# Substitutions in a nanobody designed against a Novosphingobium gene transfer agent protein

The target is a gene transfer agent family protein from Novosphingobium.

Target sequence: METRINRLFAGEERAFWLPMSRVIAFEREAGCSIFALFYALGENLGAAESGDMVLIGASDARLKQCHSLISNALIGAGESEQEARDLIQTYCFPARPAIHDAALAFQILRAAIYGIQLPEGSKKKADDATLSPS

Starting nanobody, numbered sequentially along the chain: DVQLVESGGGVVQPGGSLRLSCVASGYDVVDLLTGWYRQAPGKEREKVAHIGLTGRPYYADSAKGRFTISRDESKNTVYLQMNSLRPEDTAAYYCRALDFLEDAEYWGQGTLVTVSS

Structure prediction before any mutation:
Amino acid sequence: METRINRLFAGEERAFWLPMSRVIAFEREAGCSIFALFYALGENLGAAESGDMVLIGASDARLKQCHSLISNALIGAGESEQEARDLIQTYCFPARPAIHDAALAFQILRAAIYGIQLPEGSKKKADDATLSPS
Amino acid sequence: DVQLVESGGGVVQPGGSLRLSCVASGYDVVDLLTGWYRQAPGKEREKVAHIGLTGRPYYADSAKGRFTISRDESKNTVYLQMNSLRPEDTAAYYCRALDFLEDAEYWGQGTLVTVSS
Repeated sequence: METRINRLFAGEERAFWLPMSRVIAFEREAGCSIFALFYALGENLGAAESGDMVLIGASDARLKQCHSLISNALIGAGESEQEARDLIQTYCFPARPAIHDAALAFQILRAAIYGIQLPEGSKKKADDATLSPS
Repeated sequence: DVQLVESGGGVVQPGGSLRLSCVASGYDVVDLLTGWYRQAPGKEREKVAHIGLTGRPYYADSAKGRFTISRDESKNTVYLQMNSLRPEDTAAYYCRALDFLEDAEYWGQGTLVTVSS
């Protein structure tokens, strides 16, 4: 199980990770728990596809929560505070629709809360133990 | 790479049932919005149902009360249970995954459902 995730952000594959020091910093900055943000983002993203208007970040605090989470995860994975700040400022809302920030924050939180299953340890193993098409 | 493989389509009589499966690879079904669309001959493709990231289902009006969407995270699979099938449900059914992060969507190849006597 991995609590670290790699995703395309700001034009390249970047690592995101929330060690406990970054969770503490996030919760102090955002005024909400990682669990509360995770649930809210999951519900908002699911509803958005149905055509319902669920405003992610209806207050500055909620969009700030997504940006704070992403920033802390960049720092946790090795970015400096200044670089993380610059990346958020340059590539997150309003440079792109806020739903992309919400989607990234959600996936970072899912990895932190539930973990990500890696392929069978360090070895690729054939998931084609059954019949393989040609 | 993201791949979606549908199965479970076939020919059934009116009032019958089918269960469609969409096996996903290249992503975890809890990270992308996954759902079912259909296209009948001569009609535009339309949403049938999707499952939200928390597992909450969403249905088009034509599906409510007859169809059930679910997922099995351990098999990375999304299901559509279709009951009380009618001739107007005849269509090609497609699995779709929506990635808000990459602003991308992925489609399966489709599975044909025919409801006829």

All structures and binding changes reported here are computational predictions, not measurements.

## CDR3 and CDR2 along the target helices

The predicted affinity conferred by F100V trails that of the parent sequence. In the parent, Phe100 of CDR3 rests against target Leu45 and Ile99, and its backbone forms a hydrogen bond with target His100. The valine variant yields no reliable model of the complex, so its contacts are unknown. A short, branched side chain plausibly cannot reach across this hydrophobic patch.

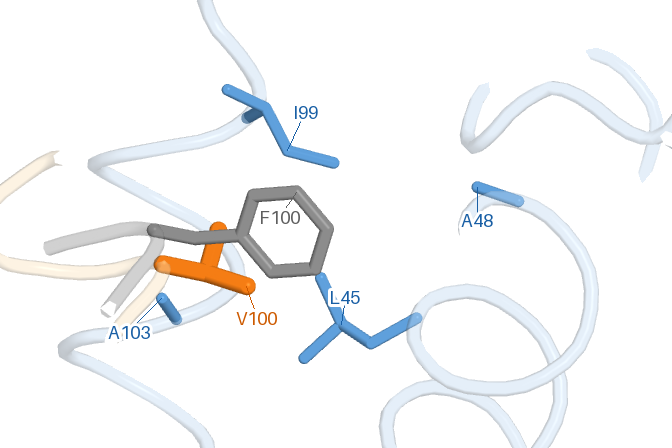
The F100V site with target Leu45, Ala48, Ile99 and Ala103, showing the old side chain in gray, the new one in orange and target residues in blue. In every panel, a dashed line is a polar contact in that particular model; the text goes by what most predictions agree on, which may be fewer bonds.

The L98I variant's modelled engagement with the target likely remains steady. Leu98 in CDR3 only grazes target Glu49, whereas isoleucine lies against it. Neither isomer can pair with the carboxylate, which may be why the extra contact counts for little. The parent is retained.

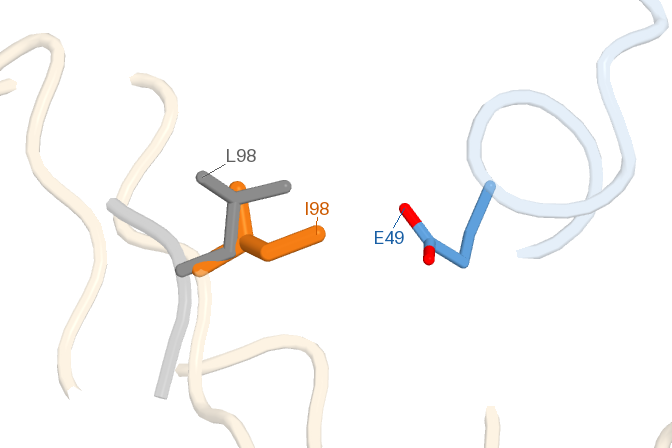
The L98I site beside target Glu49.

Against the parent sequence, the T54S variant loses on predicted affinity. Thr54 in CDR2 sits against target Gly42 and forms a hydrogen bond with target Glu43, but the serine variant cannot be placed on the target with confidence. Serine keeps the hydroxyl and lacks the methyl group, suggesting that nonpolar bulk matters here.

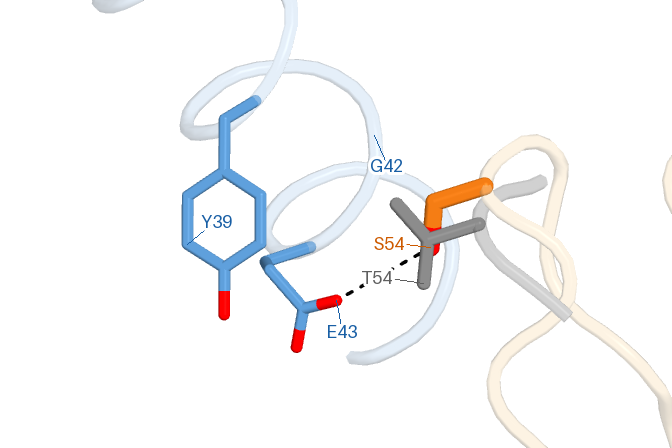
The T54S site with target Tyr39, Gly42 and Glu43.

## Target Leu8 and the surface around Gly42

Variant E102Y is predicted to be strongly affinity-enhancing. Glu102 in CDR3 touches Leu8, on a target strand, without forming a hydrogen bond. Tyrosine keeps that contact and adds a hydrogen bond to the Leu8 backbone, while framework Tyr37 loses its hydrogen bond to target Glu49. An aromatic ring is probably a better neighbour for leucine than a charged group, and the new bond may fix the loop against the strand. This variant becomes the parent.

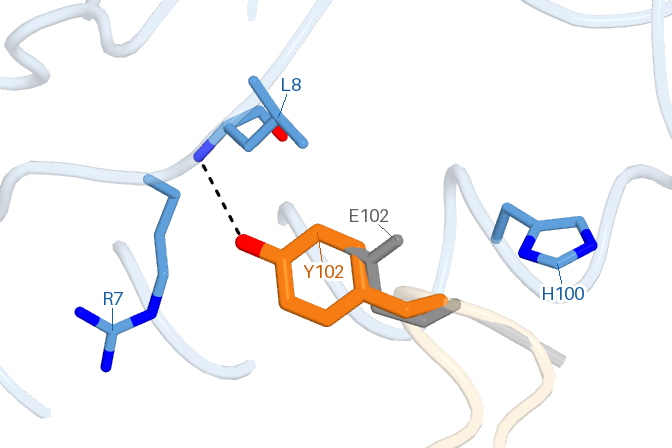
The E102Y site with target Arg7, Leu8 and His100.

The computed affinity conferred by T54L far exceeds that of the parent sequence. The threonine hydrogen bond to target Glu43 disappears, but leucine still contacts Gly42 and Glu43 and extends to target Phe38, Tyr39 and Phe106. Glycine leaves room on the helix surface, and covering that space and the nearby aromatic rings appears to be worth more than the polar bond. This reading also fits the serine result. T54L is carried forward alongside E102Y.

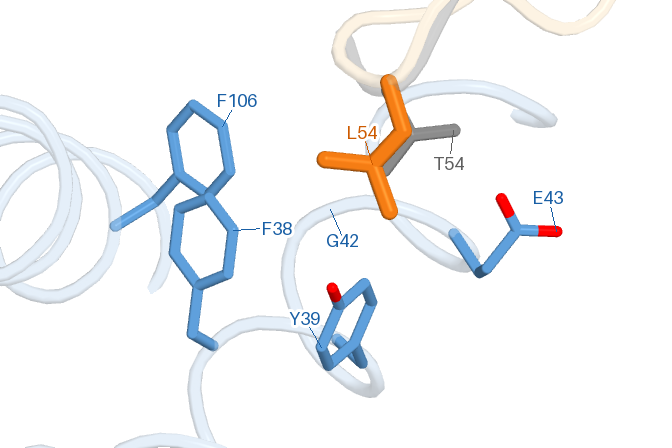
The T54L site with target Phe38, Tyr39, Gly42, Glu43 and Phe106.

The L53M variant's engagement with the target is expected to stay about the same. Leu53 in CDR2 lies against target Leu45 and Phe106, and methionine keeps these contacts while also reaching target Gly42. The two side chains are similar in size and both nonpolar, so they seem to cover the patch comparably. The parent keeps leucine.

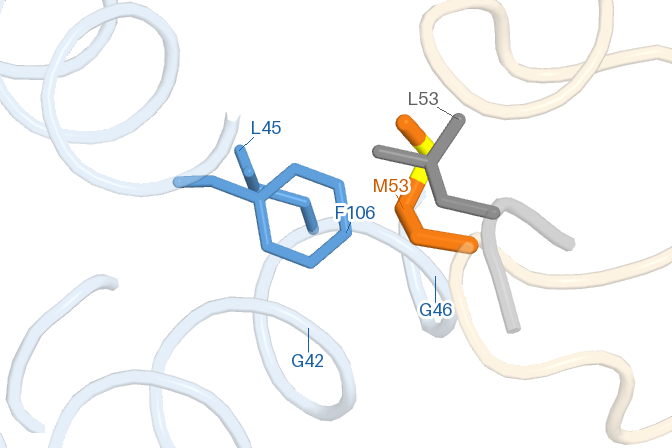
The L53M site with target Gly42, Leu45, Gly46 and Phe106.

## Contacts at target Arg110, Gly46 and the Arg7–Leu8 strand

Against the parent sequence, the D28P variant loses on modelled affinity. Asp28 in CDR1 forms a salt bridge with target Arg110, whereas proline only brushes that residue. Elsewhere, binder Glu73 gains a salt bridge with Arg110 and binder Tyr27 a hydrogen bond to target Gln107. These apparently do not offset the lost charge pair or any constraint that proline places on the loop, and Asp28 stays.

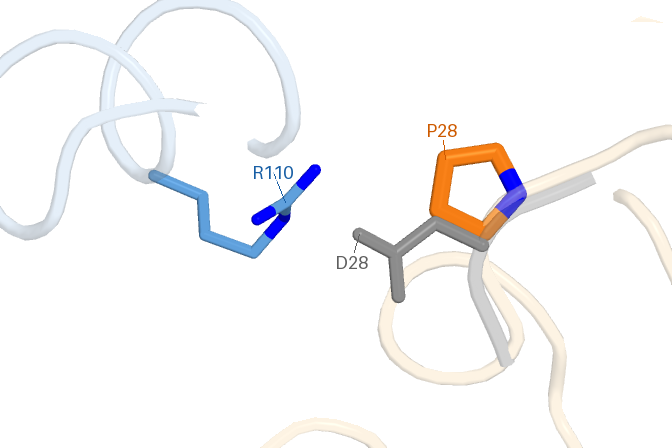
The D28P site beside target Arg110.

Variant Y58L is predicted to be strongly affinity-lowering. Tyr58 in CDR2 covers target Gly46 and Ala47, but leucine holds no lasting contact with the target, and binder His50 loses its hydrogen bond to the Gly46 backbone. New hydrogen bonds from binder Tyr27 to target Gln107 and from framework Lys47 to the target Glu49 backbone do not rescue the variant. Glycine and alanine present a flat stretch of helix that probably suits a broad ring.

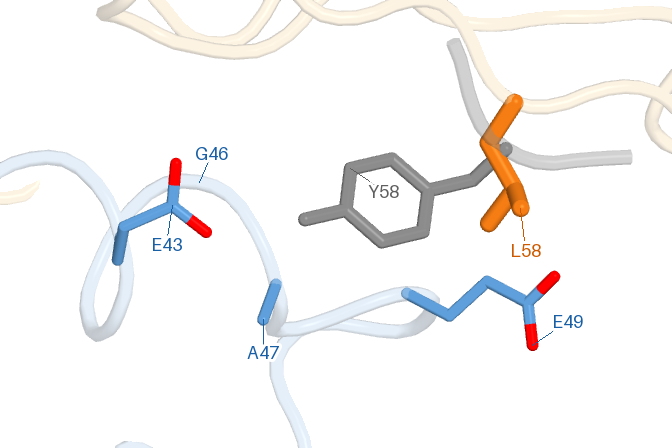
The Y58L site with target Glu43, Gly46, Ala47 and Glu49.

The predicted affinity conferred by Y102F falls below that of the parent sequence. Phenylalanine still lies against target Leu8 but loses the hydrogen bond to its backbone, while binder Lys47 gains one to the target Glu49 backbone. Because the residues differ only by a hydroxyl, the comparison suggests that this group supplies part of the benefit of Tyr102, which is kept.

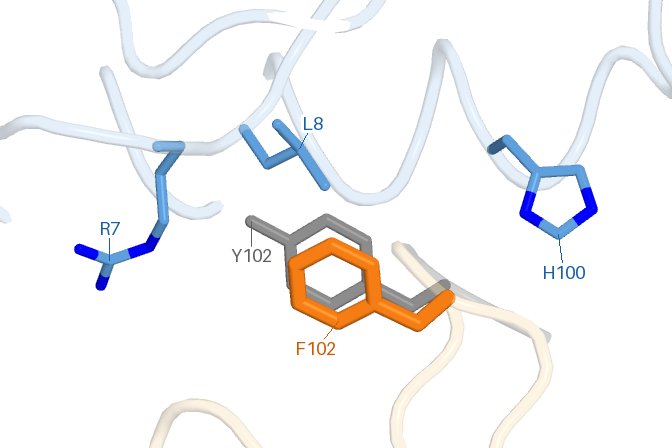
The Y102F site with target Arg7, Leu8 and His100.

The L101Q variant's modelled engagement with the target likely fades sharply. Leu101 in CDR3 nestles against target Arg7 and Leu104 and makes a backbone hydrogen bond to target His100. Glutamine preserves only that bond, which needs no particular side chain. The loss therefore points to the nonpolar contacts, which a polar amide is poorly suited to replace.

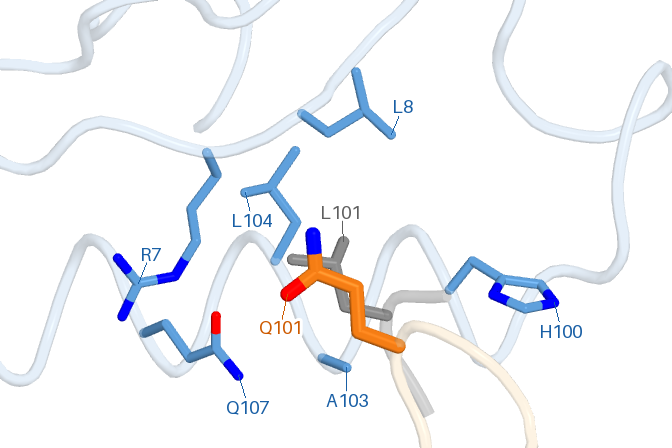
The L101Q site with target Arg7, Leu8, His100, Ala103, Leu104 and Gln107.

Against the parent sequence, the Y58K variant loses heavily on computed affinity. Like leucine, lysine gives up the tyrosine's contacts with target Gly46 and Ala47 and finds no stable replacement. Binder His50 again loses its hydrogen bond to the Gly46 backbone, although binder Leu101 gains contact with target Gln107. Similar results from a nonpolar and a charged residue suggest that the missing ring is the common cause, perhaps because it also helps position His50.

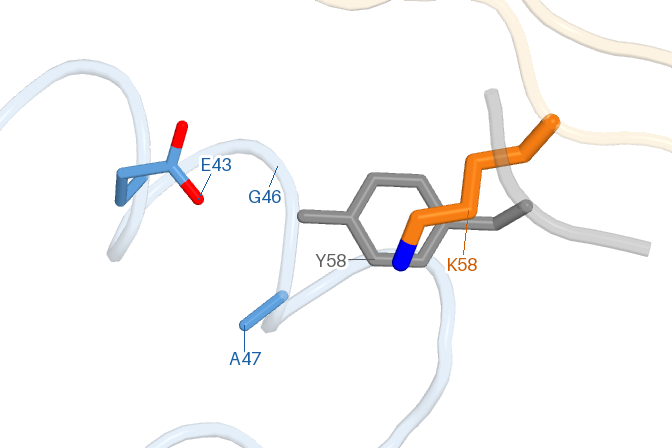
The Y58K site with target Glu43, Gly46 and Ala47.

Variant H50S is predicted to lower affinity markedly. His50 in CDR2 forms a hydrogen bond with the target Gly46 backbone and leans against target Glu49. Serine loses the bond and retains only a marginal contact with Glu49, probably because it is too short to span the gap. The parent still carries only T54L/E102Y.

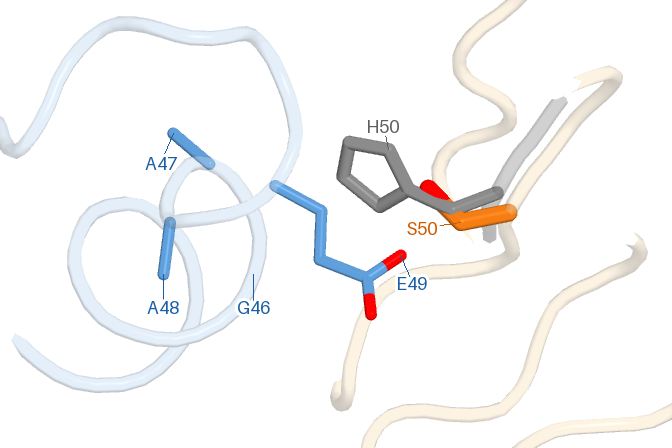
The H50S site with target Gly46, Ala47, Ala48 and Glu49.

## Positions across the three CDRs

The predicted affinity conferred by D31T/L53F/Y58I/F100Y falls far short of that of the parent sequence. In CDR1, Thr31 keeps the aspartate's contact with target Gln107 but loses its salt bridges to target Arg7 and Arg110. In CDR2, Phe53 adds target Gly46 to the existing contacts with Leu45 and Phe106, while Ile58 only skims target Gly46 and Ala47. In CDR3, Tyr100 retains target Leu45, Ile99 and the backbone hydrogen bond to His100, but loses a contact that Phe100 makes with target Ala48 in this parent.

The lost salt bridges are a plausible cause, as is removal of the ring at position 58, given the leucine and lysine results. The effect cannot be assigned to any single substitution, and none is kept.

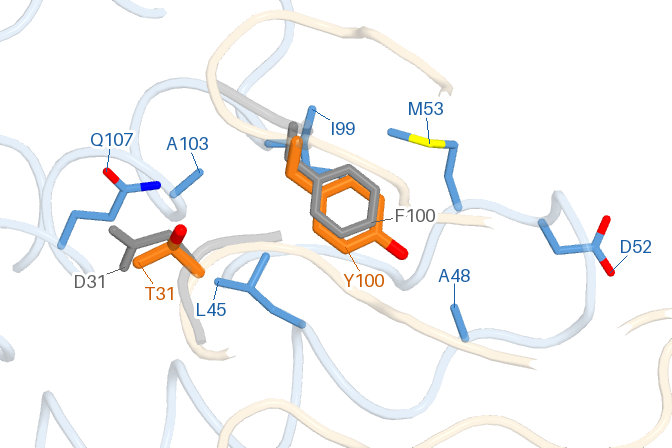
The F100Y and D31T sites with target Leu45, Ala48, Asp52, Met53, Ile99, Ala103 and Gln107.

The V30S/L33W/L53M/L98I variant's modelled engagement with the target likely intensifies. In CDR1, Ser30 touches target Arg110 as valine does, and Trp33 lies over target Gly46 and Glu49 as leucine does. Met53 retains target Leu45 and Phe106, while Ile98 has no persistent contact in place of leucine's faint one with target Glu49. Elsewhere, binder Asp28 adds close contact with target Arg110, binder Asp99 gains a hydrogen bond to target Gln107, and binder Leu101 now touches Gln107 too.

L53M and L98I are each about neutral alone, which hints at a role for the CDR1 substitutions or for the combination. The larger tryptophan ring may cover the helix more fully, but no variant isolates it, and contacts at the substituted positions do not explain the gain. All four substitutions enter the parent.

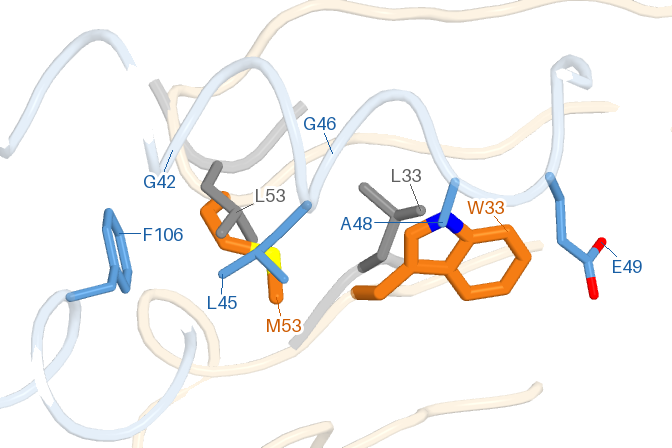
The L33W and L53M sites with target Gly42, Leu45, Gly46, Ala48, Glu49 and Phe106.

Against this parent sequence, the L54Y variant loses by a wide margin on predicted affinity. Leu54 fits among target Phe38, Tyr39, Gly42, Glu43 and Phe106, whereas the tyrosine variant gives no dependable bound structure. Its long, rigid ring may be too large or too polar for the space. Together with serine and threonine, this suggests a preference for a medium-sized aliphatic residue, and leucine stays.

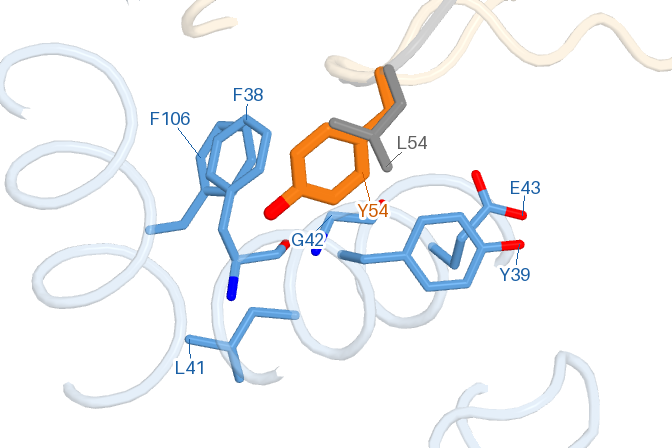
The L54Y variant laid onto the parent's pose, with target Phe38, Tyr39, Leu41, Gly42, Glu43 and Phe106.

Variant D103N is predicted to be roughly affinity-preserving. Asp103 in CDR3 rests against target His100, and asparagine makes a lighter contact with it. The aspartate forms no salt bridge with the target in the model, which may explain why its charge is dispensable. The parent is unchanged.

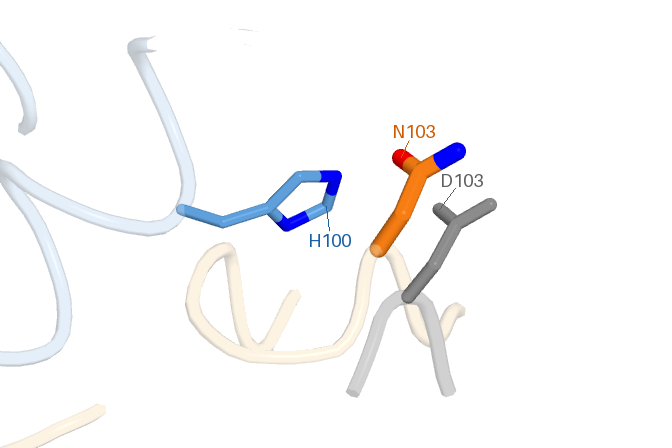
The D103N site beside target His100.

## The resulting design and the target's preferences

The best design carries V30S/L33W/L53M/T54L/L98I/E102Y. Its interface is modelled with confidence, and its predicted affinity is far above that of the starting nanobody.

Final sequence: DVQLVESGGGVVQPGGSLRLSCVASGYDVSDLWTGWYRQAPGKEREKVAHIGMLGRPYYADSAKGRFTISRDESKNTVYLQMNSLRPEDTAAYYCRAIDFLYDAEYWGQGTLVTVSS

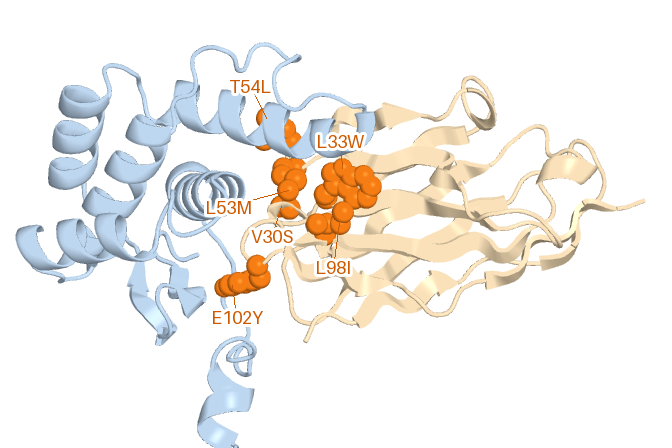
The whole final complex, with the target in pale blue, the binder in pale orange and side chains that differ from the start as orange spheres.

The predictions favor nonpolar side chains matched in size to the target's helical surface. In CDR2, this means leucine at binder position 54, among the aromatic residues around target Gly42, and leucine or methionine at 53. Binder Tyr58 covers target Gly46 and Ala47, with His50 bonding to the Gly46 backbone. In CDR3, the favored residues are Phe100 against target Leu45 and Ile99, Leu101 against target Arg7 and Leu104, and Tyr102, which combines a ring with a hydrogen bond at target Leu8.

In CDR1, the models favor keeping Asp28 opposite target Arg110 and, less certainly, Asp31 opposite target Arg7 and Arg110. Binder Ser30 and Trp33 are supported only as part of a combination, while positions 98 and 103 tolerate the conservative substitutions tested. The predictions disfavor shortening binder residues 50 or 100, placing serine or tyrosine at 54, removing the ring at 58, introducing a polar residue at 101 or proline at 28, and dropping the hydroxyl at 102.